Engineer: The target is a gamma-glutamylcyclotransferase family protein from Thermovibrio.

Target sequence: MRELVFVYGTLKRGFWNNALLKRARFIGKGITLEKFKLYTVGFPYAVPDEEGLPLKGEVYEVDEKTLLELDNLEGYPIHYKRKRVKVKLNTRKEVEALMYYRKEPKGTPVPPKGKFFVWEGE

Starting nanobody sequence: QVQLVESGGGLVQAGGSLRLSCAASERISSFQVMGWFRQAPGKEREFVAAILSIGDATDYADSVKGRFTISRDNNKNTISLQMNSLKPEDTAVYYCAAVRRGYGRYREENFDHWGQGTQVTVSS

Folding the sequences together gives this model.
Amino acid sequence: MRELVFVYGTLKRGFWNNALLKRARFIGKGITLEKFKLYTVGFPYAVPDEEGLPLKGEVYEVDEKTLLELDNLEGYPIHYKRKRVKVKLNTRKEVEALMYYRKEPKGTPVPPKGKFFVWEGE
Amino acid sequence: QVQLVESGGGLVQAGGSLRLSCAASERISSFQVMGWFRQAPGKEREFVAAILSIGDATDYADSVKGRFTISRDNNKNTISLQMNSLKPEDTAVYYCAAVRRGYGRYREENFDHWGQGTQVTVSS
């Protein structure tokens, strides 16, 4: 019924796609425990990679309607895949959240910021 | 060639209301985001309100939140901006804007199509 979703790209606050999360409860900012590399073709996507880094992002609690709208936006399951990841919130609590990702790299690598990947737009 | 035509601007006393309308030459469902920007003399064009095609999601600049309401009418092929509790600082030319696809922020450079604008003047 309700799910946690970790967003790291155009669904974050400050981007217009965040409007799809208007009804969602903001849980907090956090980082993934799992490592990824980040790529862009004008918008970001993460690829699981043991030689990557954690992703910084935001966690929202969404209802079923909102999750279906997010799936539609992301073109799940064709354009993006979706899986559960562990996220350490800035409050230091760990949660499991759904995250959209791709299996294979495409586009331009996004350089890390320190010990994390974070998408700030462009 | 997309055309956006605003209407409904005018002169109004502070505390009053106006309703702006924007008619599109194409089906408005074809745009990922439509919205309103405004530009006061000597200032940069600034975001006011937006409505997304997916989810009927809406968003507002902080300065207008609670006073302005954006809406969409697919049958009339228009978006509207209901502006209540108007203040002199709302005086500006209001522009309708649209983008088919994008992954941006509410900034002028991220919108592809613009109307010619309609003047809103709020007297004290």

Analyst: All structures and binding effects here are model predictions, so experiments might show something different.

Engineer: What does the binder replacement F111Y in CDR3 do?

Analyst: It gives a predicted loss, so the starting nanobody remains the parent sequence. Binder F111 rests against target W16, whereas the tyrosine mutant cannot be placed reliably. Tyrosine adds only a hydroxyl, which may be costly to bury here without a hydrogen-bond partner.

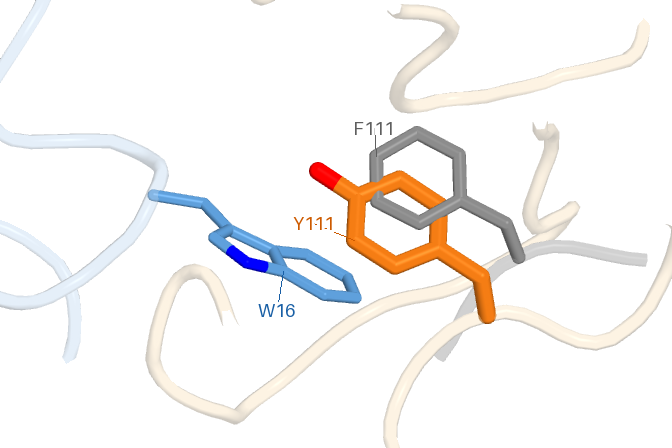
Binder F111Y is shown by target W16, with the old side chain gray, the new one orange and the target blue. These views use one predicted model apiece and draw its polar contacts as dashes; the description keeps to bonds found in a majority of the models.

Engineer: What about Q32H/L52V, in CDR1 and CDR2?

Analyst: Predicted affinity rises sharply, and this mutant becomes the parent sequence. Binder H32 keeps the hydrogen bond that glutamine makes to target N17 and also lies against target W16, as a polar ring can. Binder position 52 trades contact with target A19 for L20.

Elsewhere, the backbone hydrogen bond of binder G102 moves from target W16 to N17, binder Y103 gains contact with target G42, and binder R105 stops packing against target G14. Because the replacements come together, neither can be credited alone.

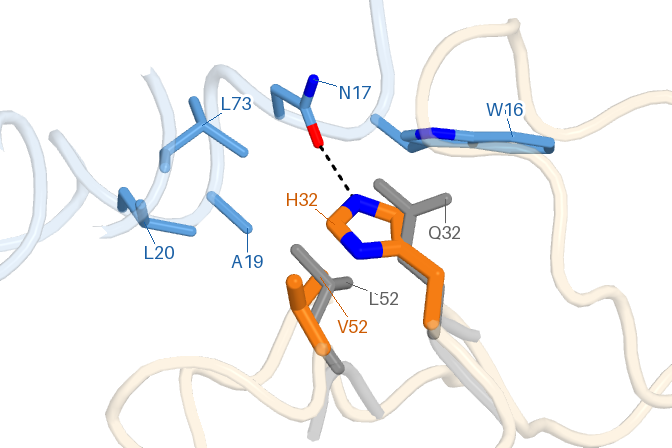
Binder Q32H/L52V is shown with target W16, N17, A19, L20 and L73.

Engineer: How does H32W/F111R fare?

Analyst: The predicted effect is strongly negative. Binder H32 and F111 both touch target W16 in the parent sequence, and the mutant has no dependable binding pose. Tryptophan could crowd out the bond to target N17, while arginine puts a charge into an aromatic contact. Either could be responsible.

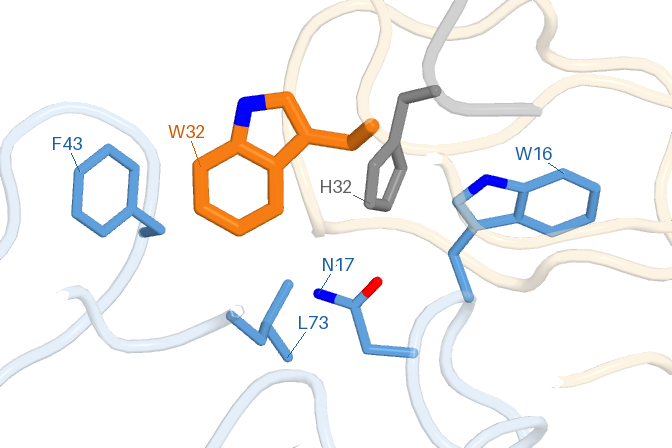
Binder H32W is shown with target W16, N17, F43 and L73.

Engineer: And G104W in CDR3?

Analyst: That is a large predicted loss. Binder G104 forms a backbone-to-backbone hydrogen bond with target W16, and the mutant's placement is uncertain. Such a close approach of two main chains probably leaves little room for an indole ring.

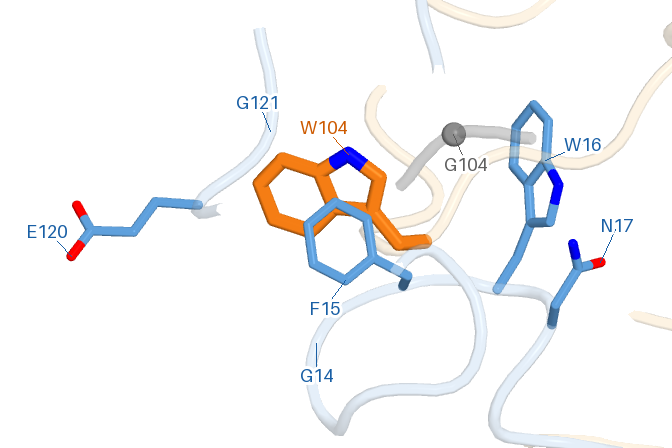
Binder G104W is laid onto the parent sequence's pose near target F15, W16, N17 and E120.

Engineer: What happens with H32Q/Y103I?

Analyst: Predicted affinity falls steeply. Binder Q32 only grazes target W16 and N17, where histidine packs and hydrogen-bonds. In CDR3, binder I103 keeps the tyrosine's contacts with target T10 and F43 but misses G42.

The pose also shifts. Binder V52 moves from target L20 to A19, and binder I54 and A57 lose target E69 and L20, respectively. Binder G102 gains a backbone bond to target W16, and binder R105 packs against target G14 again. Losing either ring might cause this rearrangement.

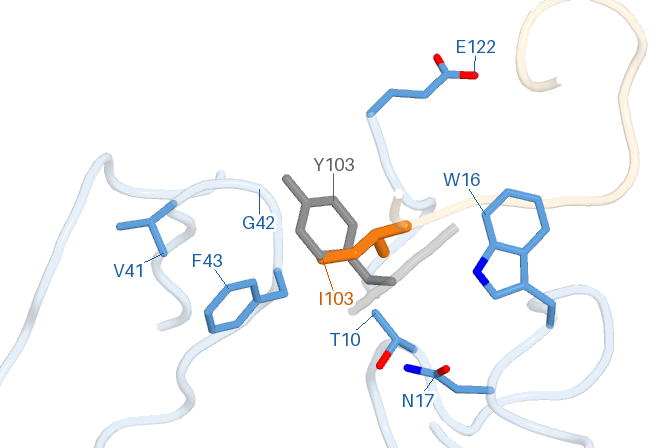
Binder Y103I is shown with target T10, G42 and F43.

Engineer: What does V52P do?

Analyst: It brings a large predicted loss. Binder V52 contacts target L20, but no trustworthy complex emerges with proline. Proline restricts the backbone and removes an amide hydrogen, so it may distort this part of CDR2.

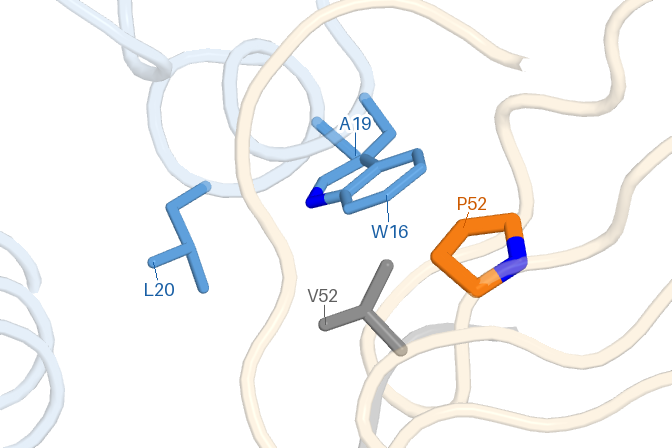
Binder V52P is shown with target W16, A19 and L20.

Engineer: How about Y103V?

Analyst: Predicted affinity drops a long way. Binder Y103 spans target T10, G42 and F43, while the valine mutant's position is unresolved. A short, branched side chain probably cannot cover the patch that the aromatic ring reaches.

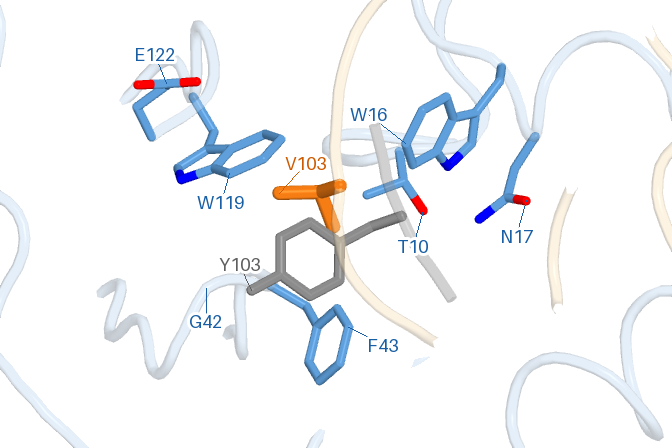
Binder Y103V is shown with target T10, G42 and F43.

Engineer: What is the effect of G104D?

Analyst: The predicted effect is strongly negative. The mutant lacks a reliable pose, so the fate of the backbone bond to target W16 is unknown. Aspartate is much smaller than tryptophan, which suggests that even a modest side chain is unwelcome, although its charge may also matter.

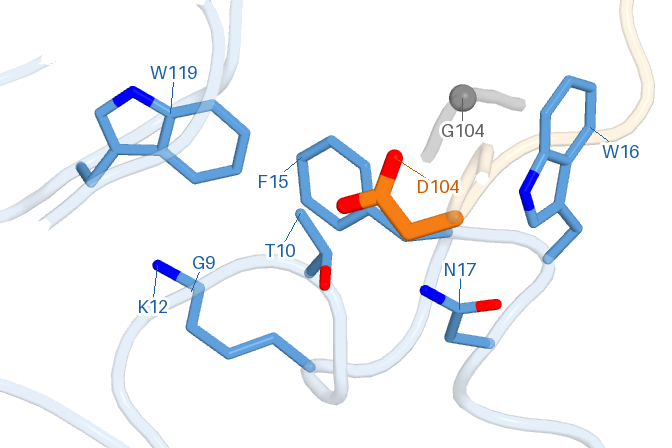
Binder G104D is laid onto the parent sequence's pose near target T10, F15, W16 and N17.

Engineer: And V52I?

Analyst: This is a predicted gain, and the parent sequence now carries Q32H/L52I relative to the start. Binder I52 touches target L20, just as valine does. Its extra carbon may fill the hydrophobic space better, but the unchanged contact does not explain the difference.

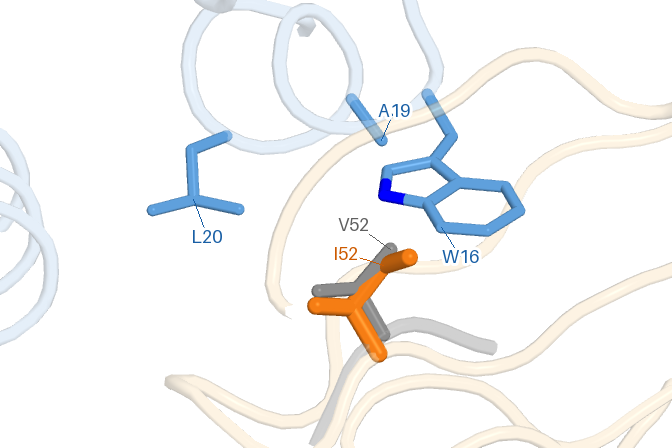
Binder V52I is shown with target W16, A19 and L20.

Engineer: What comes of D59E in CDR2?

Analyst: Predicted affinity falls sharply. Binder D59 forms a salt bridge with target K22 in the parent sequence, and the glutamate mutant cannot be positioned with confidence. The charge is the same, so the extra length may upset the local geometry.

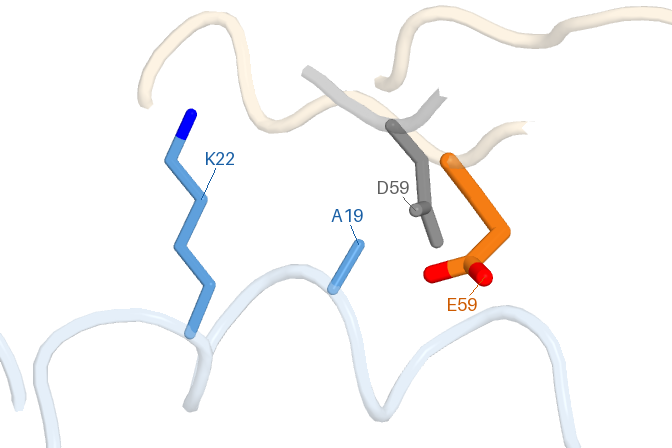
Binder D59E is shown with target A19 and K22.

Engineer: How does R101L/G104Y in CDR3 turn out?

Analyst: The predicted loss is large. Binder R101 only brushes target W16 and E122, whereas binder G104 makes the backbone bond to W16. The mutant has no convincing pose. The earlier replacements of glycine make G104Y a suspect, but this pair cannot separate the effects.

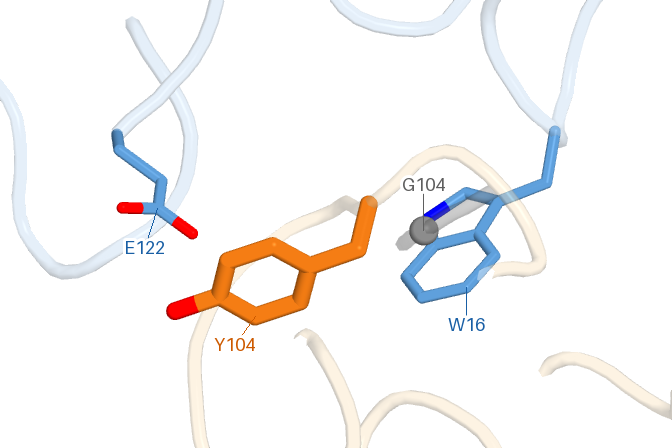
Binder G104Y is shown with target W16 and E122.

Engineer: What about R105V, also in CDR3?

Analyst: Its predicted effect is very negative. Binder R105 lies against target F15 and hydrogen-bonds to the backbone of target G14 and E120. Valine keeps the F15 contact, but its side chain cannot donate hydrogen bonds, so packing alone appears insufficient.

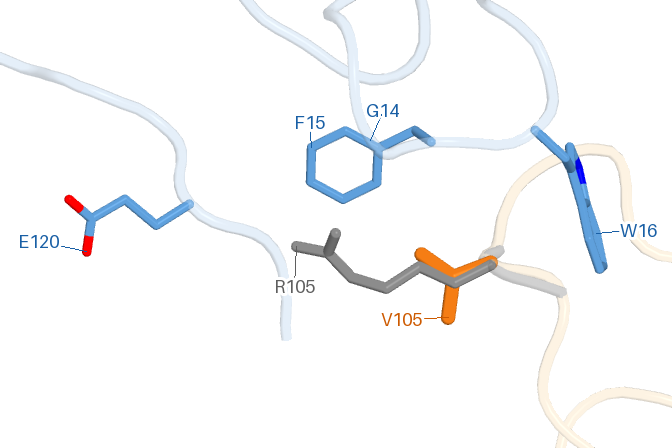
Binder R105V is shown with target G14, F15, W16 and E120.

Engineer: What does I28T/G102N do, in CDR1 and CDR3?

Analyst: Predicted affinity rises, and both replacements join the parent sequence. Binder position 28 has no consistent target contact as either residue. Binder N102 keeps the glycine's backbone hydrogen bond to target N17. The contacts reveal neither why the pair helps nor which replacement matters.

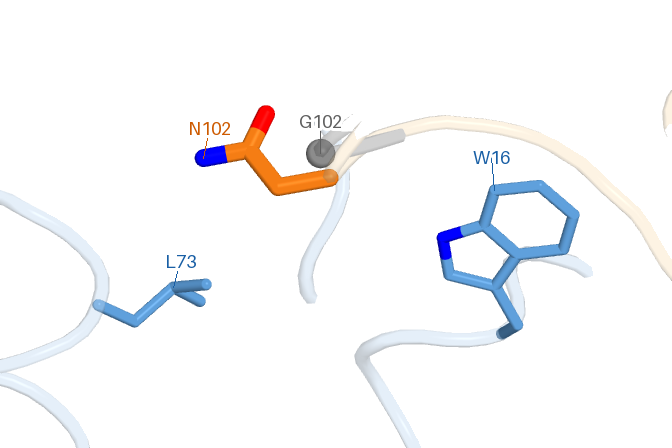
Binder G102N is shown with target W16 and L73.

Engineer: And R105W/F111W?

Analyst: Together they give a large predicted loss. In the parent sequence, binder R105 touches target F15 and bonds to the backbone of target E120, while binder F111 meets target W16. The mutant's binding geometry is uncertain. Lost hydrogen bonding and crowding by the larger rings are both plausible causes.

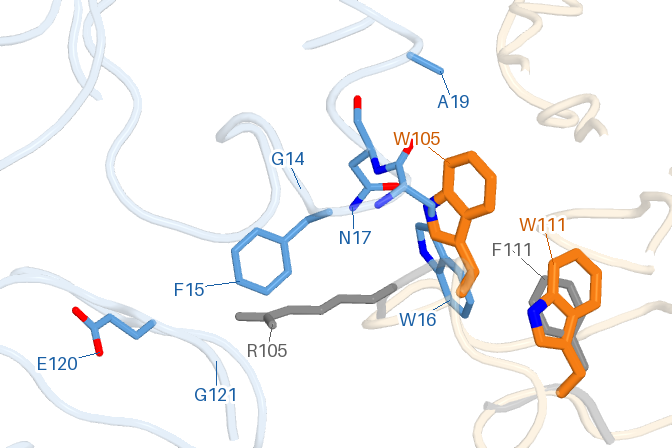
Binder R105W/F111W is laid onto the parent sequence's pose near target G14, F15, W16 and E120.

Engineer: How does I52L fare?

Analyst: The predicted effect is positive, so the starting leucine returns to the parent sequence. Binder L52 reaches both target A19 and L20, where isoleucine meets only L20. The two side chains are the same size, so leucine's branching farther from the backbone probably suits this helical surface better.

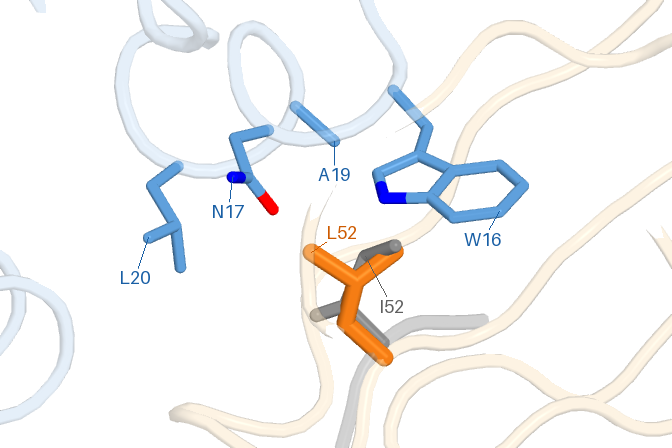
Binder I52L is shown with target W16, N17, A19 and L20.

Engineer: What does R105W do alone?

Analyst: Predicted affinity falls steeply. Binder W105 still touches target F15 but lacks arginine's bonds to the backbone of target G14 and E120. Binder N102 gains a backbone bond to target W16, and binder Y103 loses target T10. Valine and tryptophan both keep F15 yet fare poorly, which points to arginine's hydrogen bonds as the important feature.

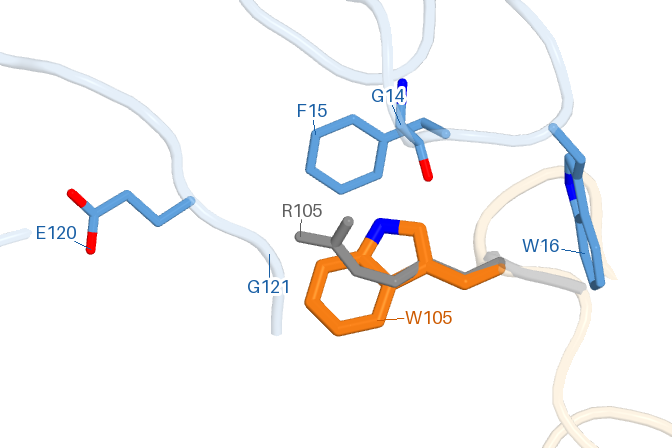
Binder R105W is shown with target G14, F15, W16 and E120.

Engineer: And G104Y alone?

Analyst: It produces a large predicted loss even without R101L. The backbone pairing of binder G104 with target W16 gives way to an uncertain pose, as with tryptophan and aspartate. The loop may need glycine's small size or its unusual backbone freedom.

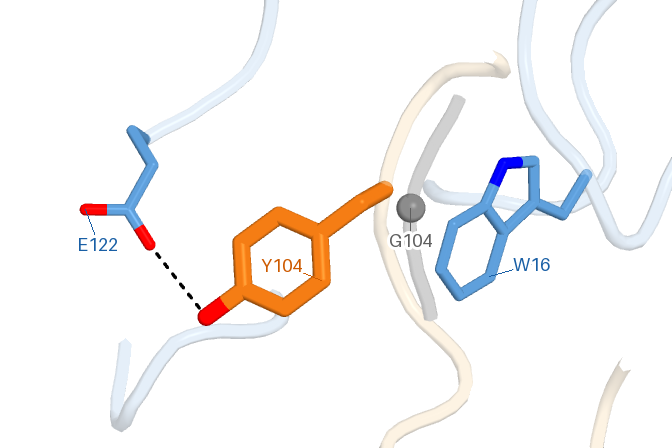
Binder G104Y is shown beside target W16 and E122.

Engineer: What happens with L52Y?

Analyst: The predicted effect is strongly negative. Binder L52 fits against target A19 and L20, but the tyrosine mutant has no well-defined placement. A rigid ring with a polar tip is probably too large for a site that accommodates valine, isoleucine and leucine.

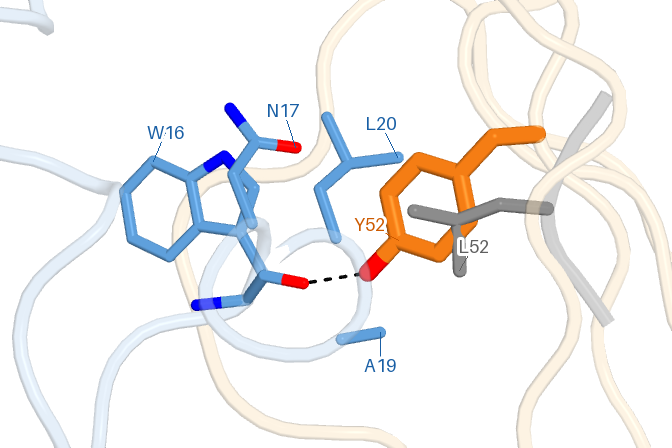
Binder L52Y is shown with target W16, N17, A19 and L20.

Engineer: Which design is best overall?

Analyst: It carries I28T/Q32H/G102N, with position 52 back at leucine. It shows a large predicted gain over the start, and its interface is modelled with confidence.

Final sequence: QVQLVESGGGLVQAGGSLRLSCAASERTSSFHVMGWFRQAPGKEREFVAAILSIGDATDYADSVKGRFTISRDNNKNTISLQMNSLKPEDTAVYYCAAVRRNYGRYREENFDHWGQGTQVTVSS

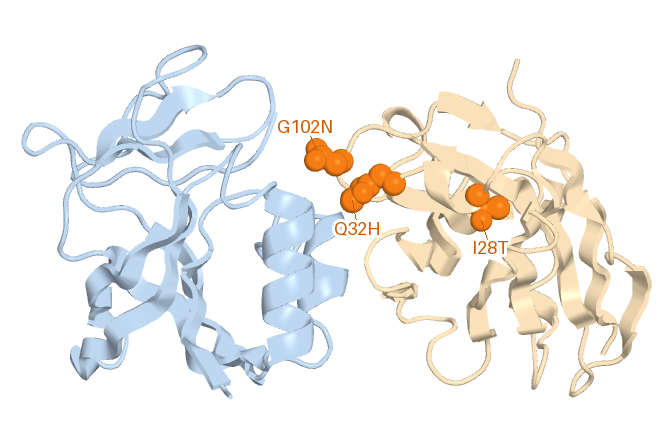
The whole final complex shows the target in pale blue and the binder in pale orange, with the I28T/Q32H/G102N side chains as orange spheres.

Engineer: What does this target want from a binder?

Analyst: The predictions favor surrounding target W16 with binder H32, V33, V99, Y106, N110 and F111. Phenylalanine is preferred to tyrosine at 111. Histidine at 32 offers both ring packing and a hydrogen bond to target N17, although no mutant isolates its contribution, or that of binder T28 or N102.

In CDR3, they favor glycine at 104 for backbone pairing with target W16, arginine at 105 for bonds to the backbone of target G14 and E120, and tyrosine at 103 to cover target T10, G42 and F43.

In CDR2, they favor aliphatic side chains against the target's helices. Leucine is the best residue tried at 52, and it shares target A19 and L20 with binder A57, while binder I54 reaches target L20, E69, N72 and L73. Aspartate is preferred to glutamate at 59, though in the final model it rests against target A19 and binder T58 bonds to target K22.

The predictions argue against adding a side chain at binder position 104, replacing R105 with a hydrophobic residue, shrinking Y103, or putting proline or tyrosine at 52.